Client: What is the target, and where does the binder sit?

Consultant: It is archaeal ribonuclease P protein component 4. A nanobody is modelled against its strands and a loop near its C-terminus, a surface mixing basic and hydrophobic side chains. Every structure and binding outcome here is predicted by computer, not measured.

Client: The target sequence is: MSKRAGRRTQGHEKLARERIERLFTLAEESSKNNNPEESKRLVELARLIGKRYNQRLSKSQRIKICRKCNSFLNSGNSRNRLSPKGWKVVTCLDCGSIIRHRIQKREE

The starting nanobody, numbered sequentially, is: EVKLVESGGGLVQPGGSLRLSCAASGSISRFTNLGWYRQTPGKQRDLVADIDSGGNTDYGDSVKGRFTISRDNTKNTVYLQMNSLKPEDTAVYYCYGLSSSNILYWGQGTQVTVSS

The predicted pose of the binder on its target:
């Protein structure tokens, strides 16, 4: 493997991760400011960057969005419940998608 | 670190009412879900009531129509109003909070006893 190619790929991957983080921050701000269409575009862009540079969204990022319609989830566009079996069930009210997440128990 | 502290438990007659409170040591806005489970000795905890940050509620089948969950963001407190209490409602009631990172926090529990 070429040393130059490996270093260039590492730099692009780090930059991609930083861009994704910034885009999630902006998407959250746009969502809070009642700009849902801008928020969706920012989430979409973050996901495209992740695909381009093979940078999967972190768990903390994935739980913040609807993967079907790119909505940044908030109290007004999601319904959240804790199922009797102990997982979180999220309904995206923008598209009706249902998402289930594992719950992490707090350590003692 | 967030702590949840329940209060309001006690002894009550069948048909009576009781209001449980759960105070958080920090802002409850950090939780996507707040709610109550209950546990009788030797059993798993059962969901009683859940409220999300948008005010959407969910209840266990056995308490639907009799219990009401609510939240007060200014006091960082979640409440469980329990009406038409039955002996079957006797349990330790635990408050919980589910963070935006899906970490589940529990309170210490408060005993509710429904007996003549």
């Amino acid at each position: 493997m070429s040393k130059r190619a490996g270093r260039r790929t590492q730099g692009h991957e780090k930059l991609a991760r930083e861009r994704i983080e910034r885009l999630f921050t902006l998407a959250e701000e746009s969502s809070k400011n009642n700009n849902p269409e801008e928020s969706k575009r920012l989430v979409e862009l973050a996901r495209l960057i992740g695909k381009r540079y093979n940078q999967r969204l972190s768990k903390s990022q994935r739980i913040k969005i609807c993967r079907k319609c790119n909505s940044f989830l908030n109290s007004g566009n999601s319904r959240n419940r804790l199922s009797p079996k102990g997982w979180k069930v999220v309904t995206c009210l923008d598209c009706g998608s249902i998402i289930r997440h594992r719950i992490q128990k707090r350590e003692e | 670190e967030v702590k949840l502290v329940e209060s309001g438990g006690g002894l009550v007659q069948p048909g009576g009412s009781l209001r449980l409170s759960c105070a958080a040591s920090g802002s409850i806005s950090r939780f996507t879900n707040l709610g109550w489970y209950r546990q009788t000795p030797g059993k798993q905890r059962d969901l009683v009531a859940d409220i999300d940050s948008g005010g959407n509620t969910d209840y266990g089948d056995s308490v639907k129509g009799r219990f009401t969950i609510s939240r007060d963001n200014t006091k960082n407190t979640v409440y469980l109003q329990m009406n038409s209490l039955k002996p079957e409602d006797t349990a330790v009631y635990y408050c919980y909070g589910l963070s935006s990172s899906n970490i589940l926090y529990w309170g210490q529990g408060t005993q509710v006893t429904v007996s003549s």

Step 1 changes T to V at position 32 in CDR1 and I to V at position 103 in CDR3. Is the target bound more firmly?

Consultant: No, less firmly, by prediction. Binder T32 hydrogen-bonds to target K88, which valine, lacking a hydroxyl, only grazes. Binder residue 103 shifts from target R106 to Q104. Either mutation could be responsible, and the start remains our baseline.

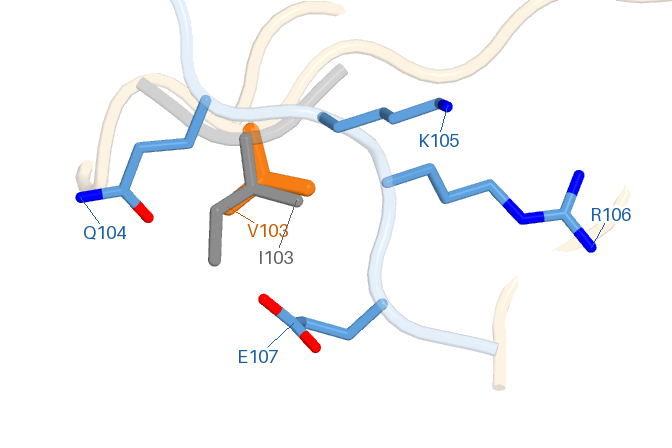
I to V at position 103 near target Q104 and R106, with the old side chain gray, the new orange and the target blue. The close-ups each come from a single predicted structure, whose polar contacts are dashed; the text counts only contacts that most of the models share.

Client: Do N to P at position 102 and I to P at position 103 leave binding unchanged?

Consultant: No, predicted binding drops sharply, with no reliable pose. Binder N102 hydrogen-bonds to target K88 and pairs backbones with Q104. Proline lacks a backbone NH and restricts the chain, so these mutations may disrupt that pairing.

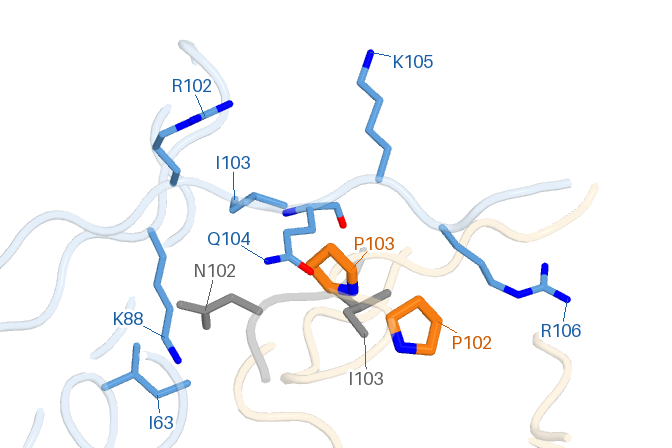
Prolines at positions 102 and 103, overlaid on the earlier pose, near target K88 and Q104.

Client: Do N to Y at position 33 in CDR1 and G to Y at position 54 in CDR2 improve or worsen binding?

Consultant: They worsen it greatly in the prediction, leaving the placement uncertain. Binder N33 hydrogen-bonds to the target's N80 backbone, while G54 skims target S75. There may be no room for the rings.

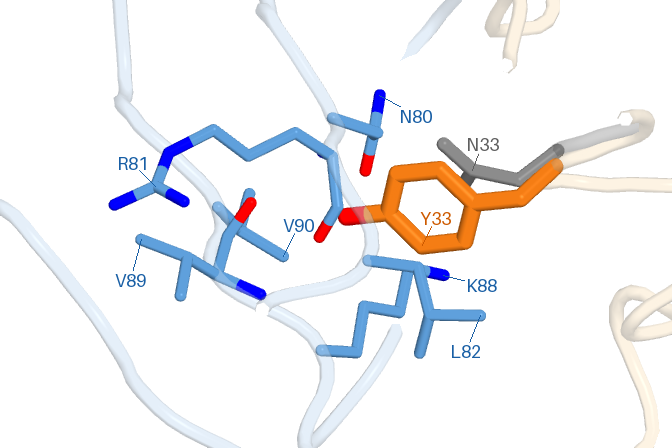
N to Y at position 33, overlaid on the earlier pose, near target N80 and L82.

Client: Imagine D to Y at position 50 in CDR2 and Y to K at position 105 in CDR3. How would affinity compare?

Consultant: Predicted affinity is far lower, without a trustworthy pose. Binder D50 lies lightly against target N80 to L82, where tyrosine might crowd. Binder Y105 rests on target R106, which could repel lysine.

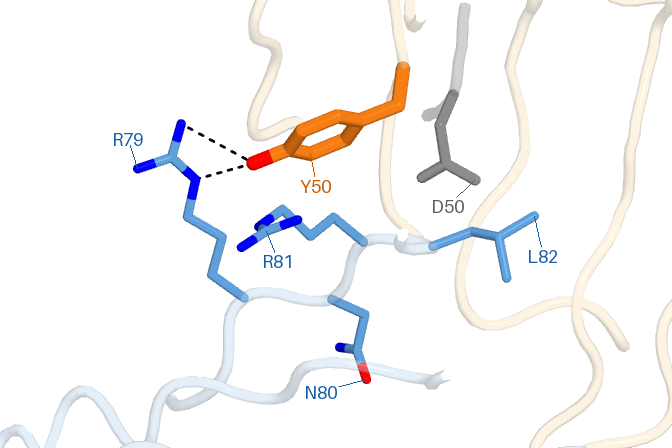
D to Y at position 50 near target N80, R81 and L82.

Client: Does the variant with S to Y at position 53 in CDR2 retain less affinity?

Consultant: No, about the same is predicted, so the baseline stays. The ring makes fuller contact with target S75, but binder T32 loses its hydrogen bond to target K88. The effects may cancel, or both be small.

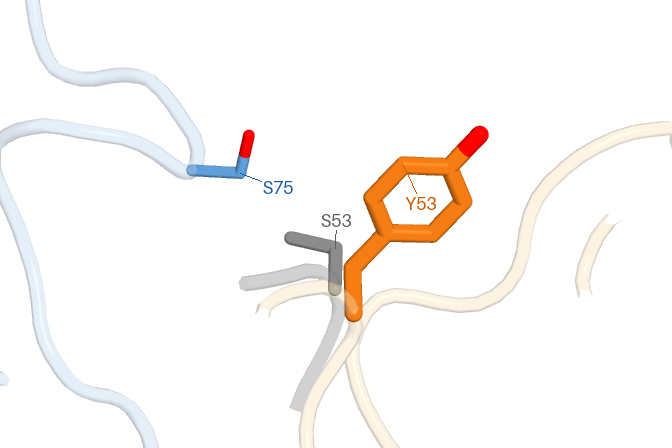
S to Y at position 53 beside target S75.

Client: I'm curious whether L to M at position 98 and N to K at position 102, both in CDR3, hold the target more firmly.

Consultant: No, far less firmly as modelled, and no dependable pose emerges. Binder L98 nestles against target K88 and I103, and methionine may fit less well. The new lysine also puts a positive charge where asparagine bonds to target K88.

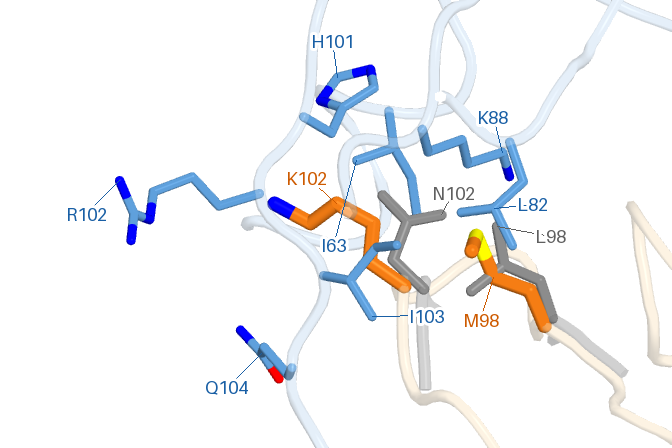
L to M at position 98 and N to K at position 102 near target K88 and I103.

Client: Is binding unchanged by T to R at position 57 in CDR2 with L to Y at position 98?

Consultant: No, computed binding falls steeply, and the pose is unresolved. Binder T57 has no steady contact, though arginine adds charge against a basic target. Tyrosine may overfill leucine's place beside target K88 and I103.

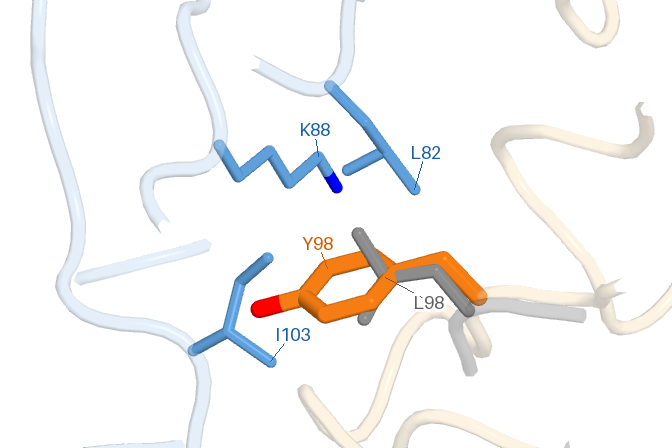
L to Y at position 98 near target L82, K88 and I103.

Client: Can you tell me whether N to E at position 33 helps or hurts?

Consultant: It hurts predicted binding badly, with no convincing placement. Glutamate might seem suited to a basic target, but it is longer and cannot donate a hydrogen bond, as asparagine probably does to the target's N80 backbone.

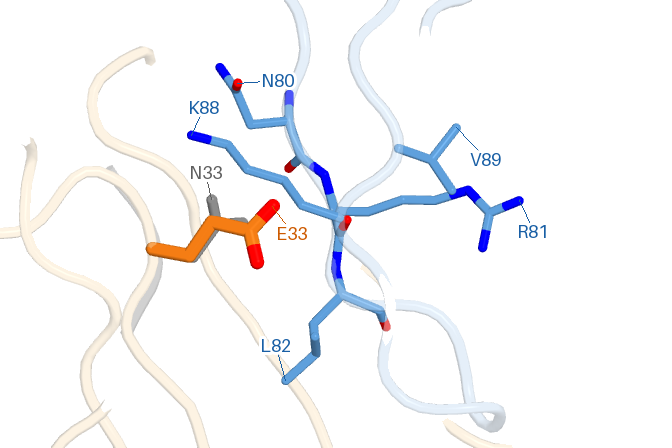
N to E at position 33, overlaid on the earlier pose, near target N80 and R81.

Client: Suppose step 9 changes T to N at position 32 and S to N at position 53. How does affinity compare?

Consultant: It is predicted to be much lower. Binder residue 32 loses its bond to target K88. Binder N53 and N33 gain packing against target S75 and R81 respectively, so the contacts hardly explain so large a drop.

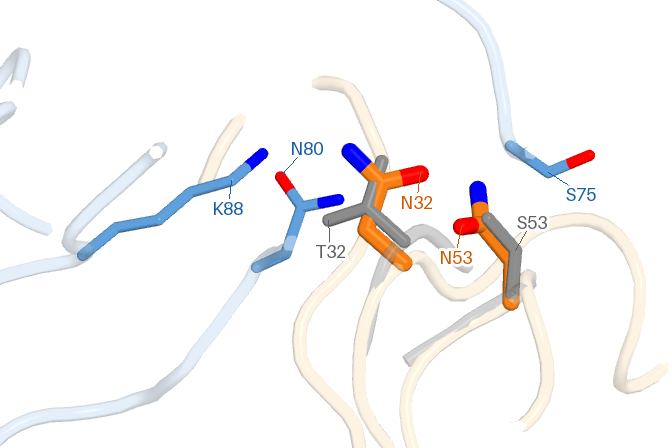
Asparagines at positions 32 and 53 near target S75, N80 and K88.

Client: Does T to N at position 32 alone retain less affinity than the baseline?

Consultant: Yes, less is predicted, though the drop is milder, suggesting binder N53 adds a cost in the pair. Binder N32 only brushes target N80 and K88. Both replacements for threonine lose the K88 bond, but so does the neutral step 5, so threonine's shape may matter too.

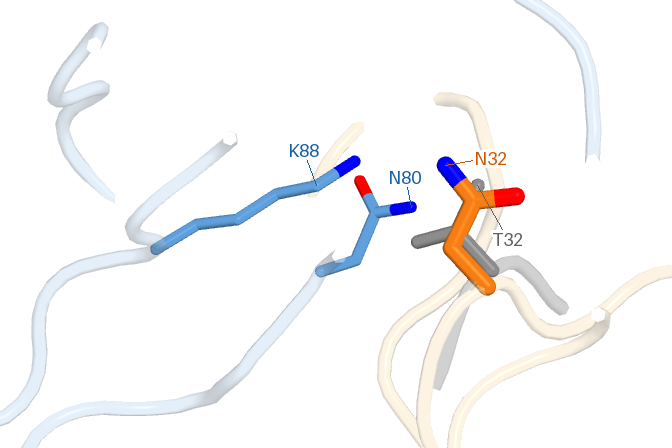
T to N at position 32 near target N80 and K88.

Client: Does N to W at position 56 in CDR2 leave the target bound more firmly?

Consultant: Yes, more firmly in the model, and this becomes the baseline. Both residues lie against target R79, but the broad indole plausibly offers more surface and a cation–π interaction. The gain comes despite framework Y37 losing its hydrogen bond to the target's S83 backbone.

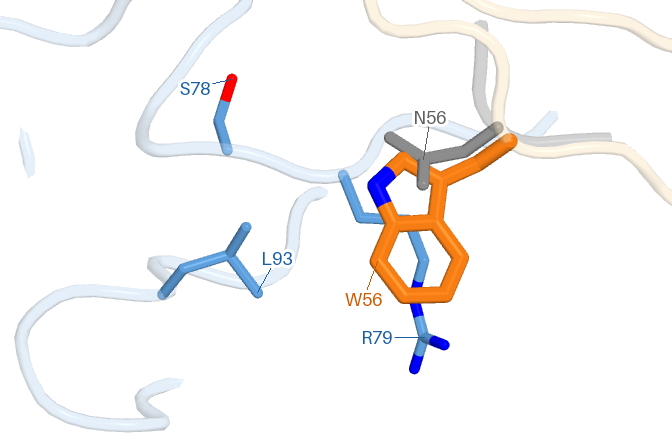
N to W at position 56 near target S78, R79 and L93.

Client: Do N to Q at position 102 and L to Y at position 104 in CDR3 leave binding unchanged?

Consultant: No, predicted binding goes up, and both are carried forward. Binder Q102 gives up hydrogen bonds to target K88 and Q104, keeps target I103 and reaches I63 on a helix. Binder Y104 keeps only its packing against target I103, and its neighbors leave target R106. With so much lost, the contacts don't readily explain the gain.

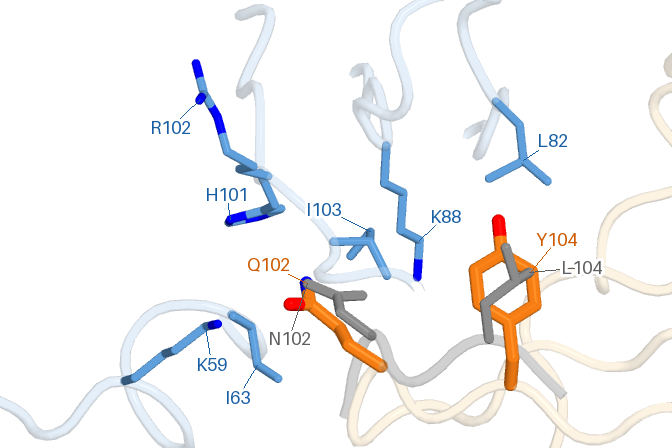
N to Q at position 102 and L to Y at position 104 near target I63 and I103.

Client: Do D to E at position 52 and S to D at position 53 in CDR2 improve or worsen binding?

Consultant: They worsen predicted binding severely, leaving no credible pose. Binder D52 hydrogen-bonds to the target's N80 backbone, and S53 sits against target S75. Extra length could spoil that bond, or the adjacent acids could repel each other.

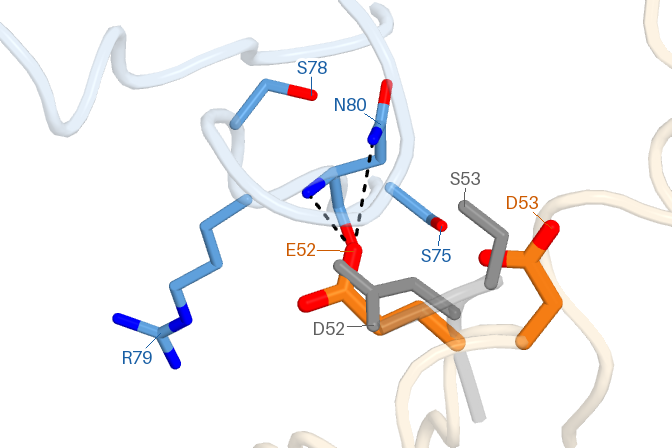
D to E at position 52 and S to D at position 53 near target S75 and N80.

Client: Picture N to L at position 33 with T to E at position 57. Where would affinity stand?

Consultant: Far below the baseline, by prediction, with the placement in doubt. Binder T57 merely grazes target R79. Leucine cannot make asparagine's side-chain bond to target N80, a plausible cause, though this step doesn't isolate it.

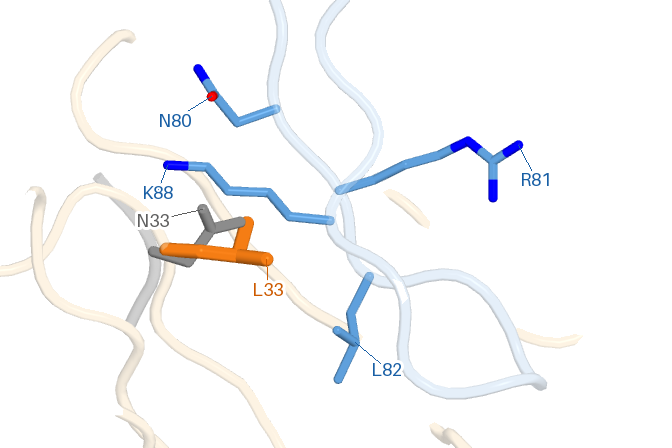
N to L at position 33 near target N80 and L82.

Client: Does the variant with S to L at position 100 and Y to P at position 104, in CDR3, retain less affinity?

Consultant: No, it is predicted to hold more, and becomes the baseline. Where serine skims target I63, leucine presses against I63 and K64. Proline adds target Q104 and R106 to the I103 contact. Binder Q102 leaves target I63, but backbone hydrogen bonds now link binder S99 to target K88, and binder S101 and Q102 to target Q104. Hydrophobic burial and a stiffer loop may both contribute.

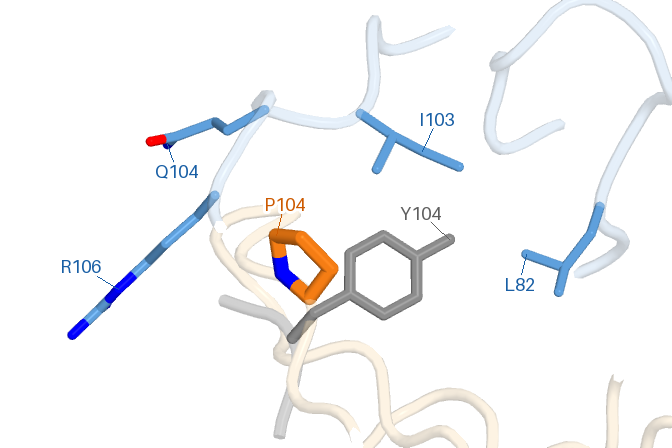
Y to P at position 104 near target I103, Q104 and R106.

Client: I wonder whether S to T at position 99 in CDR3 binds the target more firmly.

Consultant: No, about as firmly in the prediction, so serine stays. Both make the backbone hydrogen bond with target K88, which presumably gains nothing from an extra methyl.

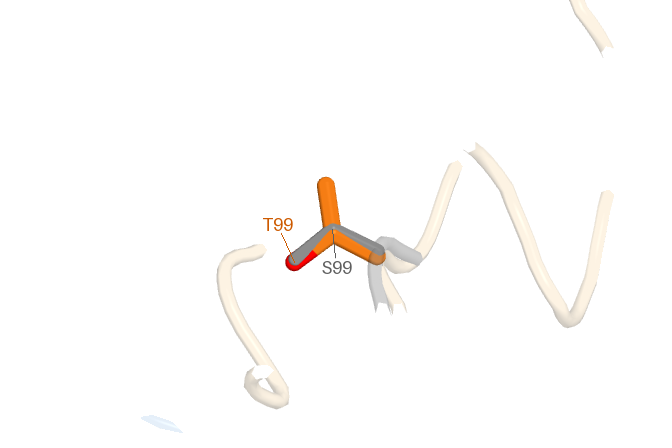
S to T at position 99, with no target residue close enough to draw.

Client: Which design comes out best?

Consultant: The one carrying W56, L100, Q102 and P104, predicted to bind far better than the start, with a confidently modelled interface: EVKLVESGGGLVQPGGSLRLSCAASGSISRFTNLGWYRQTPGKQRDLVADIDSGGWTDYGDSVKGRFTISRDNTKNTVYLQMNSLKPEDTAVYYCYGLSLSQIPYWGQGTQVTVSS

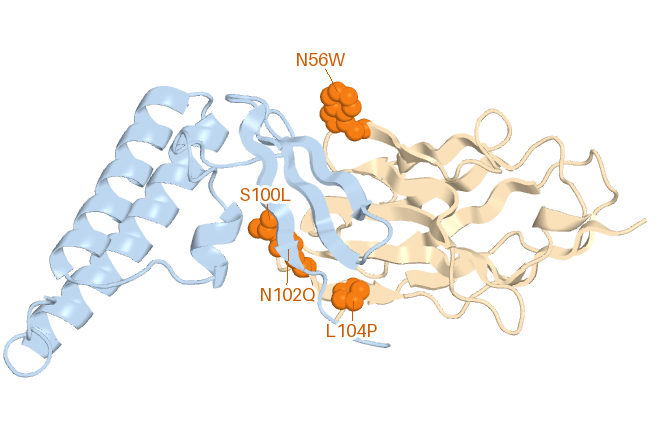
The final complex, with the target pale blue, the binder pale orange and the mutated side chains as orange spheres.

Client: So what does this target want from a binder?

Consultant: The predictions favor short polar side chains at the center: binder N33 and D52 bonding to the target's N80 backbone, and T32 to target K88. Around them they favor hydrophobic packing, with binder W56 against target R79, Y37 and Y96 against target L82, and L98 against target K88 and I103. In CDR3, L100 covers target I63 and K64, Q102 pairs backbones with target Q104, and P104 lies along the target's C-terminal loop, though none of those three is tested alone.

They disfavor replacing binder N33 or T32, and adding acids simply because the target is basic. On evidence from paired mutations only, they also argue against altering binder D52 or L98, tyrosine at position 50 or 54, lysine at 102 or 105, and prolines at 102 and 103.